# Nanobody design against ureidoglycolate lyase

The target is ureidoglycolate lyase from Gammaproteobacteria.

Target sequence: MEGENGAVGLSIFHNLLPTLMPFKIEMLERHPLGSQSFVPLARQKILIVVALPLDQQHPHEQQISAFISNGQQSIIYHQGVWHHPLITLEANSDFLVIDRIGEGQNCDIYMLSQPVLVVEPCV

Starting nanobody, numbered sequentially along the chain: QVQLVESGGGLVQAGGSLRLSCAASGIISRLLYMAWYRQDPGKQRALVARIYRADVAKYDDSVKGRFTISRDNAKNTVHLQMNSLKPEDTAVYYCNAANGPNLEEYWGQGTQVTVSS

Here is the predicted structure of the unmutated complex.
Amino acid sequence: MEGENGAVGLSIFHNLLPTLMPFKIEMLERHPLGSQSFVPLARQKILIVVALPLDQQHPHEQQISAFISNGQQSIIYHQGVWHHPLITLEANSDFLVIDRIGEGQNCDIYMLSQPVLVVEPCV
Amino acid sequence: QVQLVESGGGLVQAGGSLRLSCAASGIISRLLYMAWYRQDPGKQRALVARIYRADVAKYDDSVKGRFTISRDNAKNTVHLQMNSLKPEDTAVYYCNAANGPNLEEYWGQGTQVTVSS
């Protein structure tokens, strides 16, 4: 049975508590059927973790990059980009999320062979 | 919004088995993960098993090979099959679901599991 075609969804992600550093990354996800955007509603910063692909099915575990947004930028994960789910660094953070809603397999999850520890850069 | 109700707890002798179930109101396939935690009196809840929306599972080392987490999106349920139970598995078990780390979380009321020696 075929389901509905994909549509644009709008939602608010709210997070009460900040993520404390250092933070252990244990998995990555991707959305093969559409892009995903995060728009901070009050200039909140987020930790962004992405990985280059190893092949068509797997991220490259040695090519993981992390950075902290400046709070004035929206973030777009292009279709199929390996990334970590939203990580917020400030309490009471709200983000507008724009992504695909619809039937189909729109989430792949990859468990890292070894967890990766993200540490805040020294000042 | 997701609401979670646990069932299947009870008293069992060491070496026995129990199957916990968690019924969710809502579409659990949109969550990043569902999980089972357990709590001893006076301690913080500890992760037992977690299953991500692509049916990828993670287990605490103390339960690997004995416990299996599974989900049925059509029935909006998640299960924890607990085999080879030990007295140290005695705890209140909580169903948990989340959209992501430190994002909206949902908790059940807990179900008691007691393993007699």
């Amino acid at each position: 049975m075929e389901g509905e075609n994909g549509a644009v969804g709008l939602s608010i992600f709210h997070n009460l508590l900040p993520t404390l550093m250092p933070f252990k990354i244990e998995m990555l996800e991707r959305h093969p059927l559409g892009s995903q955007s995060f728009v901070p509603l009050a200039r909140q910063k987020i930790l962004i973790v992405v990985a280059l692909p190893l092949d068509q099915q797997h991220p490259h575990e040695q090519q993981i990059s992390a950075f902290i947004s400046n709070g004035q930028q929206s973030i777009i994960y292009h279709q199929g980009v390996w990334h970590h789910p939203l990580i917020t660094l400030e309490a009471n953070s709200d983000f507008l999320v724009i992504d695909r809603i619809g039937e189909g397999q729109n989430c792949d999850i990859y468990m890292l062979s070894q967890p990766v520890l993200v540490v805040e850069p020294c000042v | 919004q997701v609401q979670l109700v646990e069932s299947g707890g009870g008293l069992v002798q060491a070496g026995g088995s129990l199957r916990l179930s968690c019924a969710a109101s809502g579409i659990i396939s949109r969550l990043l993960y569902m999980a089972w935690y357990r709590q001893d009196p006076g301690k913080q809840r500890a992760l037992v098993a977690r299953i991500y929306r692509a049916d990828v599972a993670k287990y605490d080392d103390s339960v690997k090979g004995r416990f299996t987490i599974s989900r049925d999106n059509a029935k909006n349920t998640v299960h924890l099959q607990m085999n080879s139970l030990k007295p140290e598995d005695t705890a209140v078990y909580y169903c948990n679901a989340a959209n992501g780390p430190n994002l909206e979380e949902y908790w059940g009321q807990g179900t008691q599991v007691t393993v007699s020696s």

Every structure and outcome here reflects how a structure prediction model sees the interface, and none comes from an experiment.

## CDR2 near target M27, I109 and M111

The nanobody mutant A54S is expected to be a stronger binder than the starting design. Serine rests against target I109 just as alanine does. Elsewhere, binder E104 gains a backbone hydrogen bond to target N15, while binder V56 leaves I109. Nothing at position 54 itself clearly explains the gain. This mutant becomes the parent sequence.

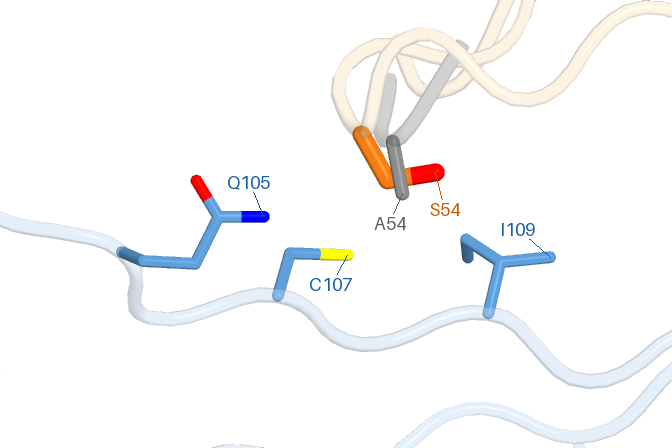
A54S beside target Q105, C107 and I109, with the old side chain gray, the new one orange and target residues blue. The close-ups each come from a single predicted structure, whose polar contacts are dashed; a bond that most other predictions lack is treated as absent in the text.

Y52K is far inferior by the score. The parent's tyrosine lies across target M27, I109 and M111, whereas the lysine mutant cannot be placed reliably on the target. Putting a charge on this hydrophobic patch is probably costly.

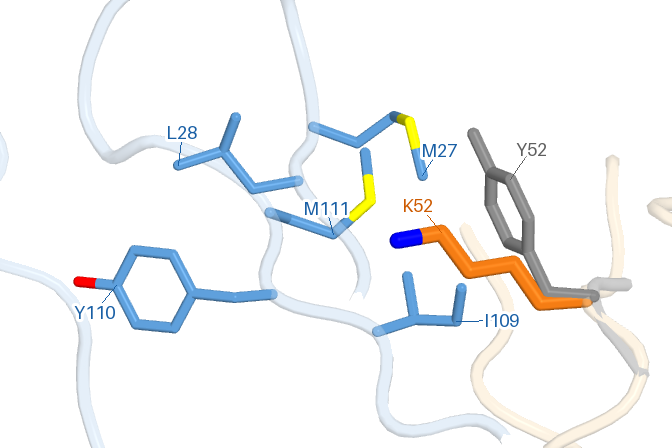
Y52K laid onto the parent's pose, near target M27, I109 and M111.

K58R leaves the score essentially unchanged. Lysine forms a salt bridge with target E26, while arginine leans on target M111 instead, and binder N102 loses contact with target F23. The changes may offset one another, and the parent sequence keeps K58.

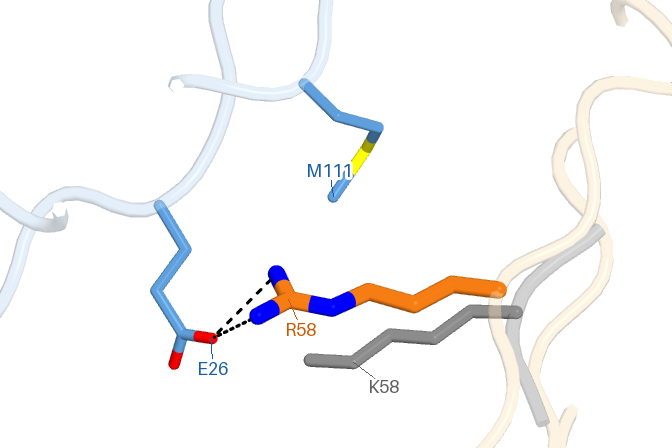
K58R with target E26 and M111.

With Y52W, the nanobody is expected to be a weaker binder. Tryptophan keeps target I109 and M111 but misses M27, suggesting that the larger ring fits the patch less well.

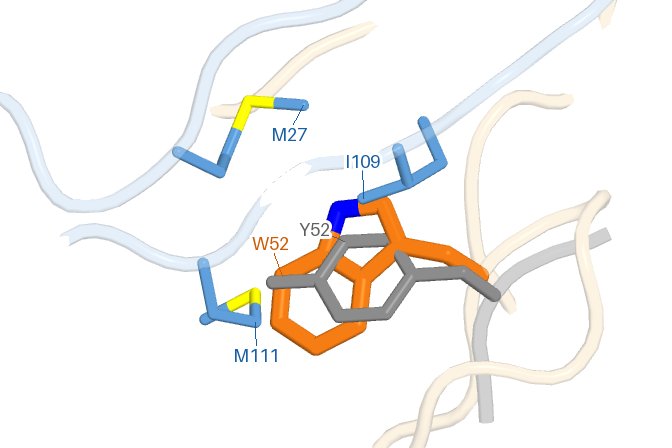
Y52W with target M27, I109 and M111.

## CDR3 near target N15

N102T is superior by the score. Threonine retains the backbone hydrogen bond to target N15, adds another hydrogen bond to that residue, and trades target T19 and F23 for F95. Its hydroxyl and methyl groups plausibly suit this mixed polar and aromatic site.

The neighboring binder residues adjust too. P101 leaves target H84 and P85 for F13 and F38 and forms a hydrogen bond between its backbone and that of target L86, while L103 comes away from N15. T102 joins S54 in the parent sequence.

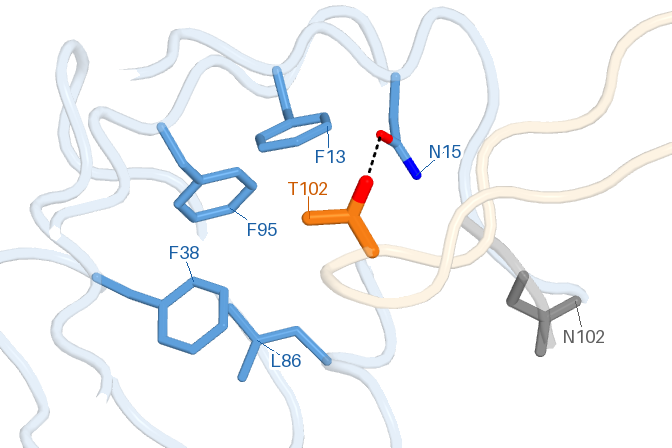
N102T with target F13, N15, F38, L86 and F95, the old binder laid onto the new pose.

## CDR1 and CDR2 side chains

L32Y is expected to be a much weaker binder. Leucine touches target M27 and I109. Tyrosine keeps M27, gives up I109, reaches target P85 and hydrogen-bonds to target E29. In CDR3, binder P101 and T102 gain hydrophobic contacts while N99 loses target F13. These contacts do not explain so large a drop, though the ring may be too bulky here.

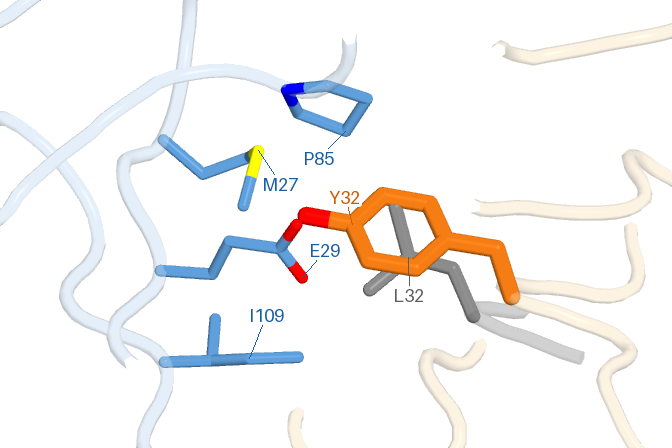
L32Y with target M27, E29, P85 and I109.

By the score, R53S is about level with the parent sequence. Arginine lies against target C107 and I109, whereas serine only grazes I109. CDR3 contacts also rearrange, with gains at binder P101 and T102 and losses at N99 and L103. The long side chain appears dispensable, but the mutation is not adopted.

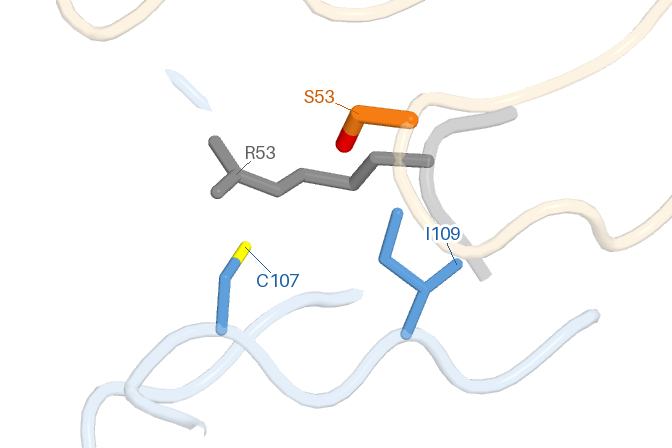
R53S with target C107 and I109.

S54G is expected to bind about as well as the parent. Glycine has no lasting target contact, so serine's contact with target I109 seems to contribute little. S54 stays.

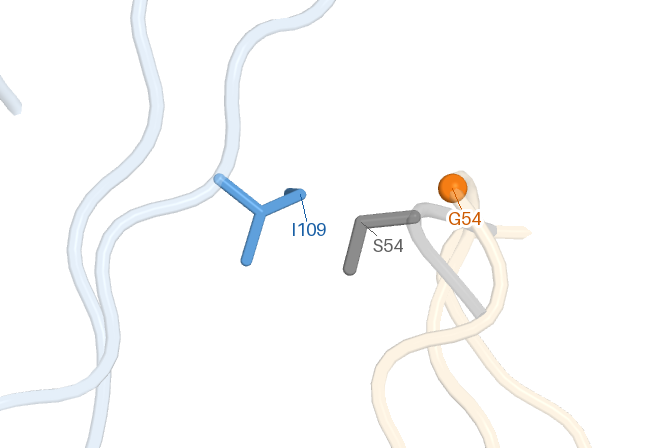
S54G with target I109.

The R30L mutant scores far below the parent sequence. Arginine hydrogen-bonds to target S11, lies against F13 and forms a salt bridge with D99. Leucine preserves only the F13 contact, and binder E104 also stops resting on target N15. The site probably needs both a nonpolar stem for the aromatic ring and a charged tip for the polar groups beside it.

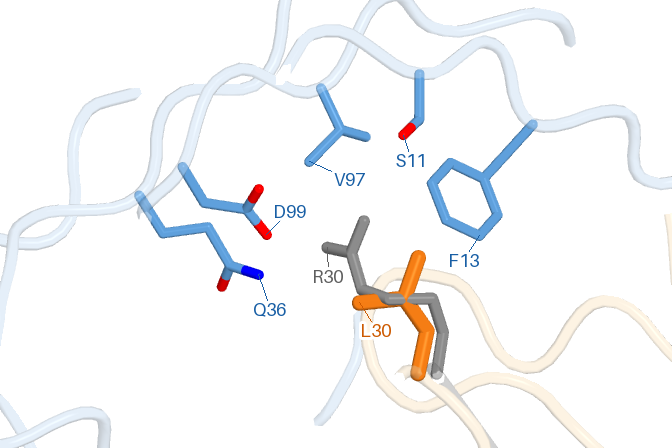
R30L with target S11, F13, Q36, V97 and D99.

For R50G, the expectation is a much weaker binder. Arginine only brushes target E26 in this parent, yet the glycine mutant has no dependable docked position. So light a contact does not account for the result. Arginine may offer longer-range attraction to E26 or help support the binding loops.

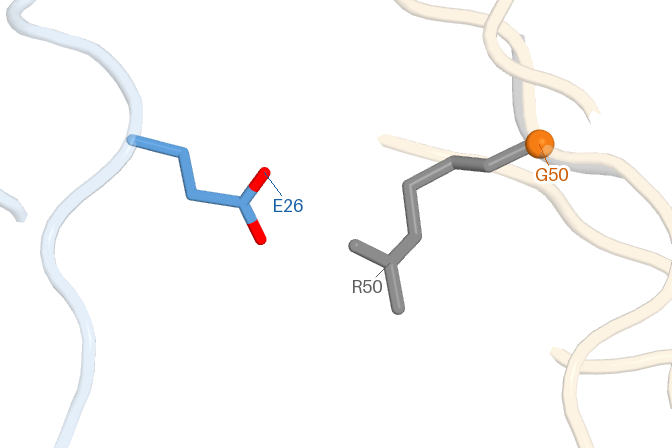
R50G laid onto the parent's pose, near target E26.

## CDR3 near target F23, H84 and L86

L103Y is expected to be a stronger binder. Leucine touches only target P85, while tyrosine settles against target F23 and H84, makes a backbone hydrogen bond to N15 and bonds backbone to backbone with L86. Binder T102 loses its own backbone bond to N15 but gains target F38, and binder E104 hydrogen-bonds to the backbone of target L17. The ring likely fits its aromatic neighbors and holds the loop where its main chain can pair with the target. Y103 enters the parent sequence.

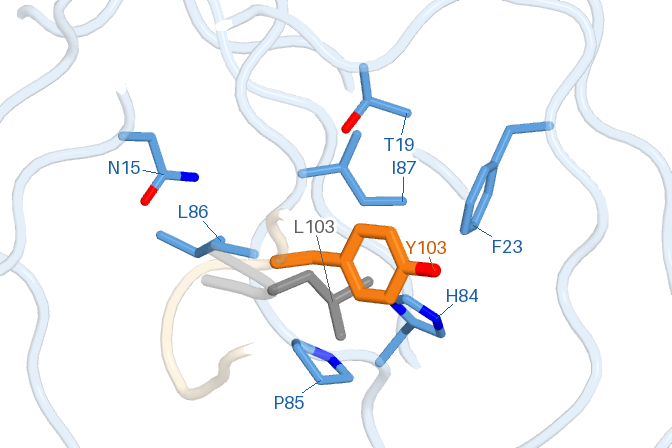
L103Y with target N15, F23, H84, P85 and L86.

Y103A is markedly inferior by the score. Alanine touches just target F13, both backbone bonds at this position disappear, and the nanobody shifts on the target. Binder V56 and P101 find new contacts, but binder R30 loses F13, L32 loses M27, and R50 loses the salt bridge it makes with target E26 in the current parent. Alanine has the same backbone groups as tyrosine, so the ring seems to be what positions them.

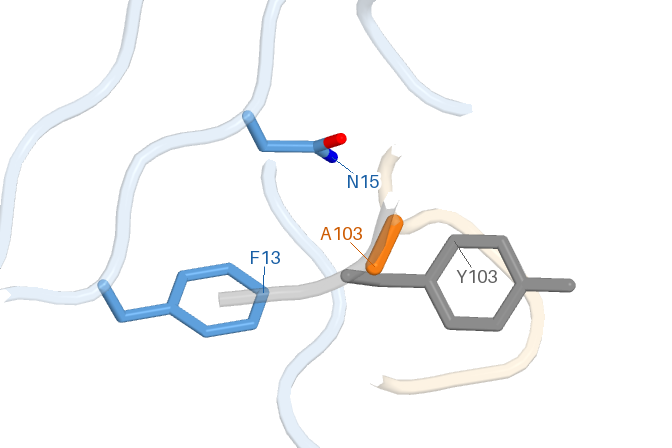
Y103A with target F13 and N15, the old binder laid onto the new pose.

## CDR2 and CDR3 at the hydrophobic patches and target E26

Y52M is expected to be a weaker binder than the parent sequence. Methionine reaches the same target residues as tyrosine: M27, I109 and M111. Binder L32 gains target P85 and V56 loses M111. The contacts alone say little, but a flexible chain may cover the patch less well than a flat ring.

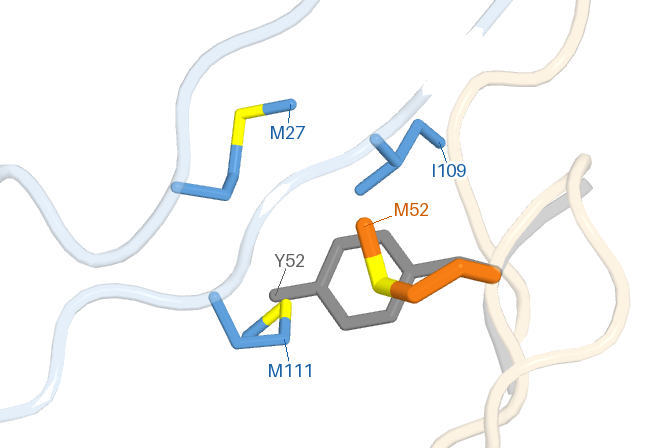
Y52M with target M27, I109 and M111.

The score rates R50Y as far inferior. The salt bridge to target E26 gives way to a glancing contact, and binder R53, S54 and V56 lose target C107, I109 and M111, respectively. New contacts from binder K58 to M111 and Y103 to P85 do not compensate. Together with R50G, this suggests that the position needs arginine's charge or shape, and that bulk alone is insufficient.

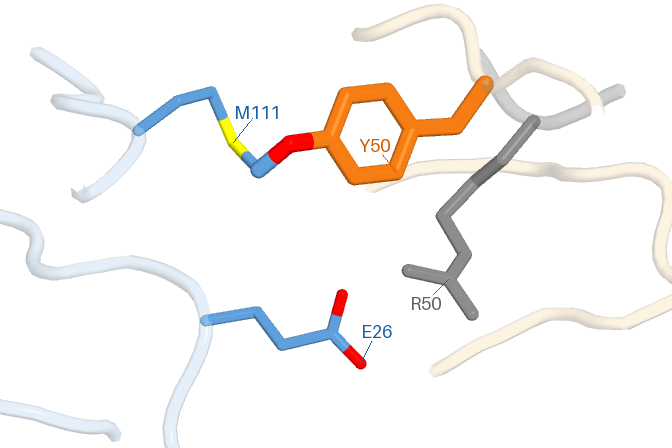
R50Y with target E26 and M111.

P101F gives what is expected to be a weaker binder. Phenylalanine keeps proline's contacts with target F13, F38 and V97 and the backbone bond to L86. However, binder R30 loses F13, and T102 swaps target F38 for T88. The ring may crowd its neighbors, or the loop may miss proline's rigidity.

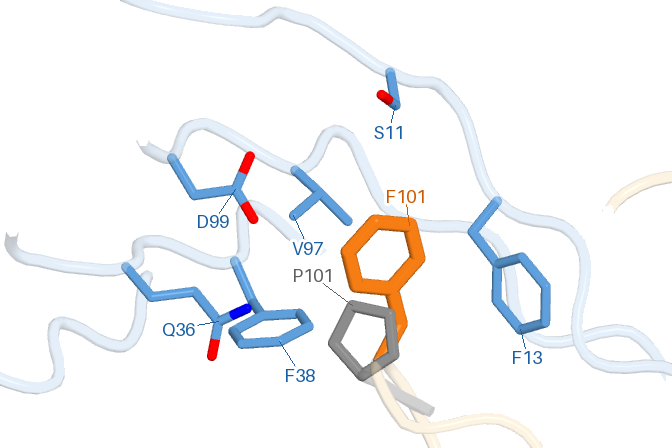
P101F with target F13, F38, V97 and D99.

Y52G is inferior by the score. Glycine makes no sustained contact with the patch that tyrosine covers. Binder R50 reaches target M111, Y37 hydrogen-bonds to target E26, and L32 moves from target M27 to P85, while R30 loses its salt bridge to target D99 and R53 leaves C107. The missing ring probably unsettles contacts well beyond its own site.

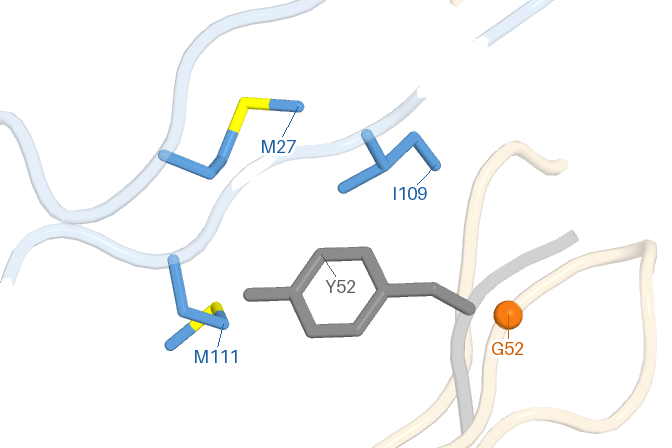
Y52G with target M27, I109 and M111.

## The whole interface

The best design carries A54S, N102T and L103Y. It is far superior to the starting nanobody by the score, and its interface is predicted with confidence.

Final sequence: QVQLVESGGGLVQAGGSLRLSCAASGIISRLLYMAWYRQDPGKQRALVARIYRSDVAKYDDSVKGRFTISRDNAKNTVHLQMNSLKPEDTAVYYCNAANGPTYEEYWGQGTQVTVSS

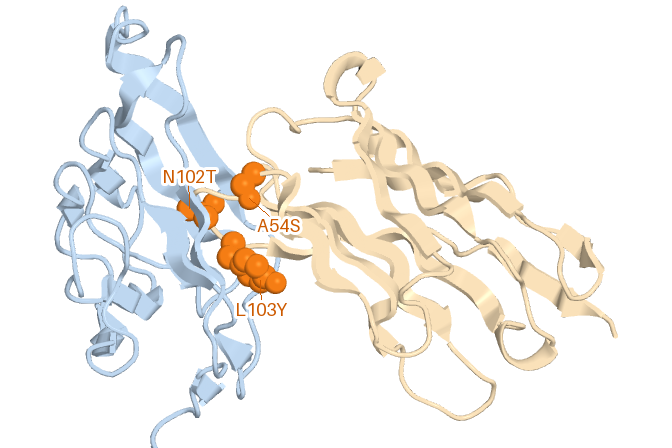
The final complex, with the target pale blue, the binder pale orange and side chains that differ from the start as orange spheres.

## What the target wants

The predictions favor a CDR3 whose backbone hydrogen-bonds to target N15 and L86, apparently held there by well-fitting side chains. These are a compact proline at binder position 101 against target F13, F38 and V97, a threonine at 102 that combines a hydrogen bond with hydrophobic contact, and a tyrosine at 103 against target F23 and H84.

Outside CDR3, they favor tyrosine at binder position 52 over the target's M27, I109 and M111 patch, leucine at 32 beside M27, and arginines at 30 and 50 facing target D99 and E26. Binder positions 53, 54 and 58 are more forgiving of the mutations tried, although serine is preferred to alanine at 54.

The changes to avoid, by these predictions, are removing either of those arginines, shrinking Y103, putting aromatic rings at 32 or 101, and replacing Y52, especially with a charged residue like lysine.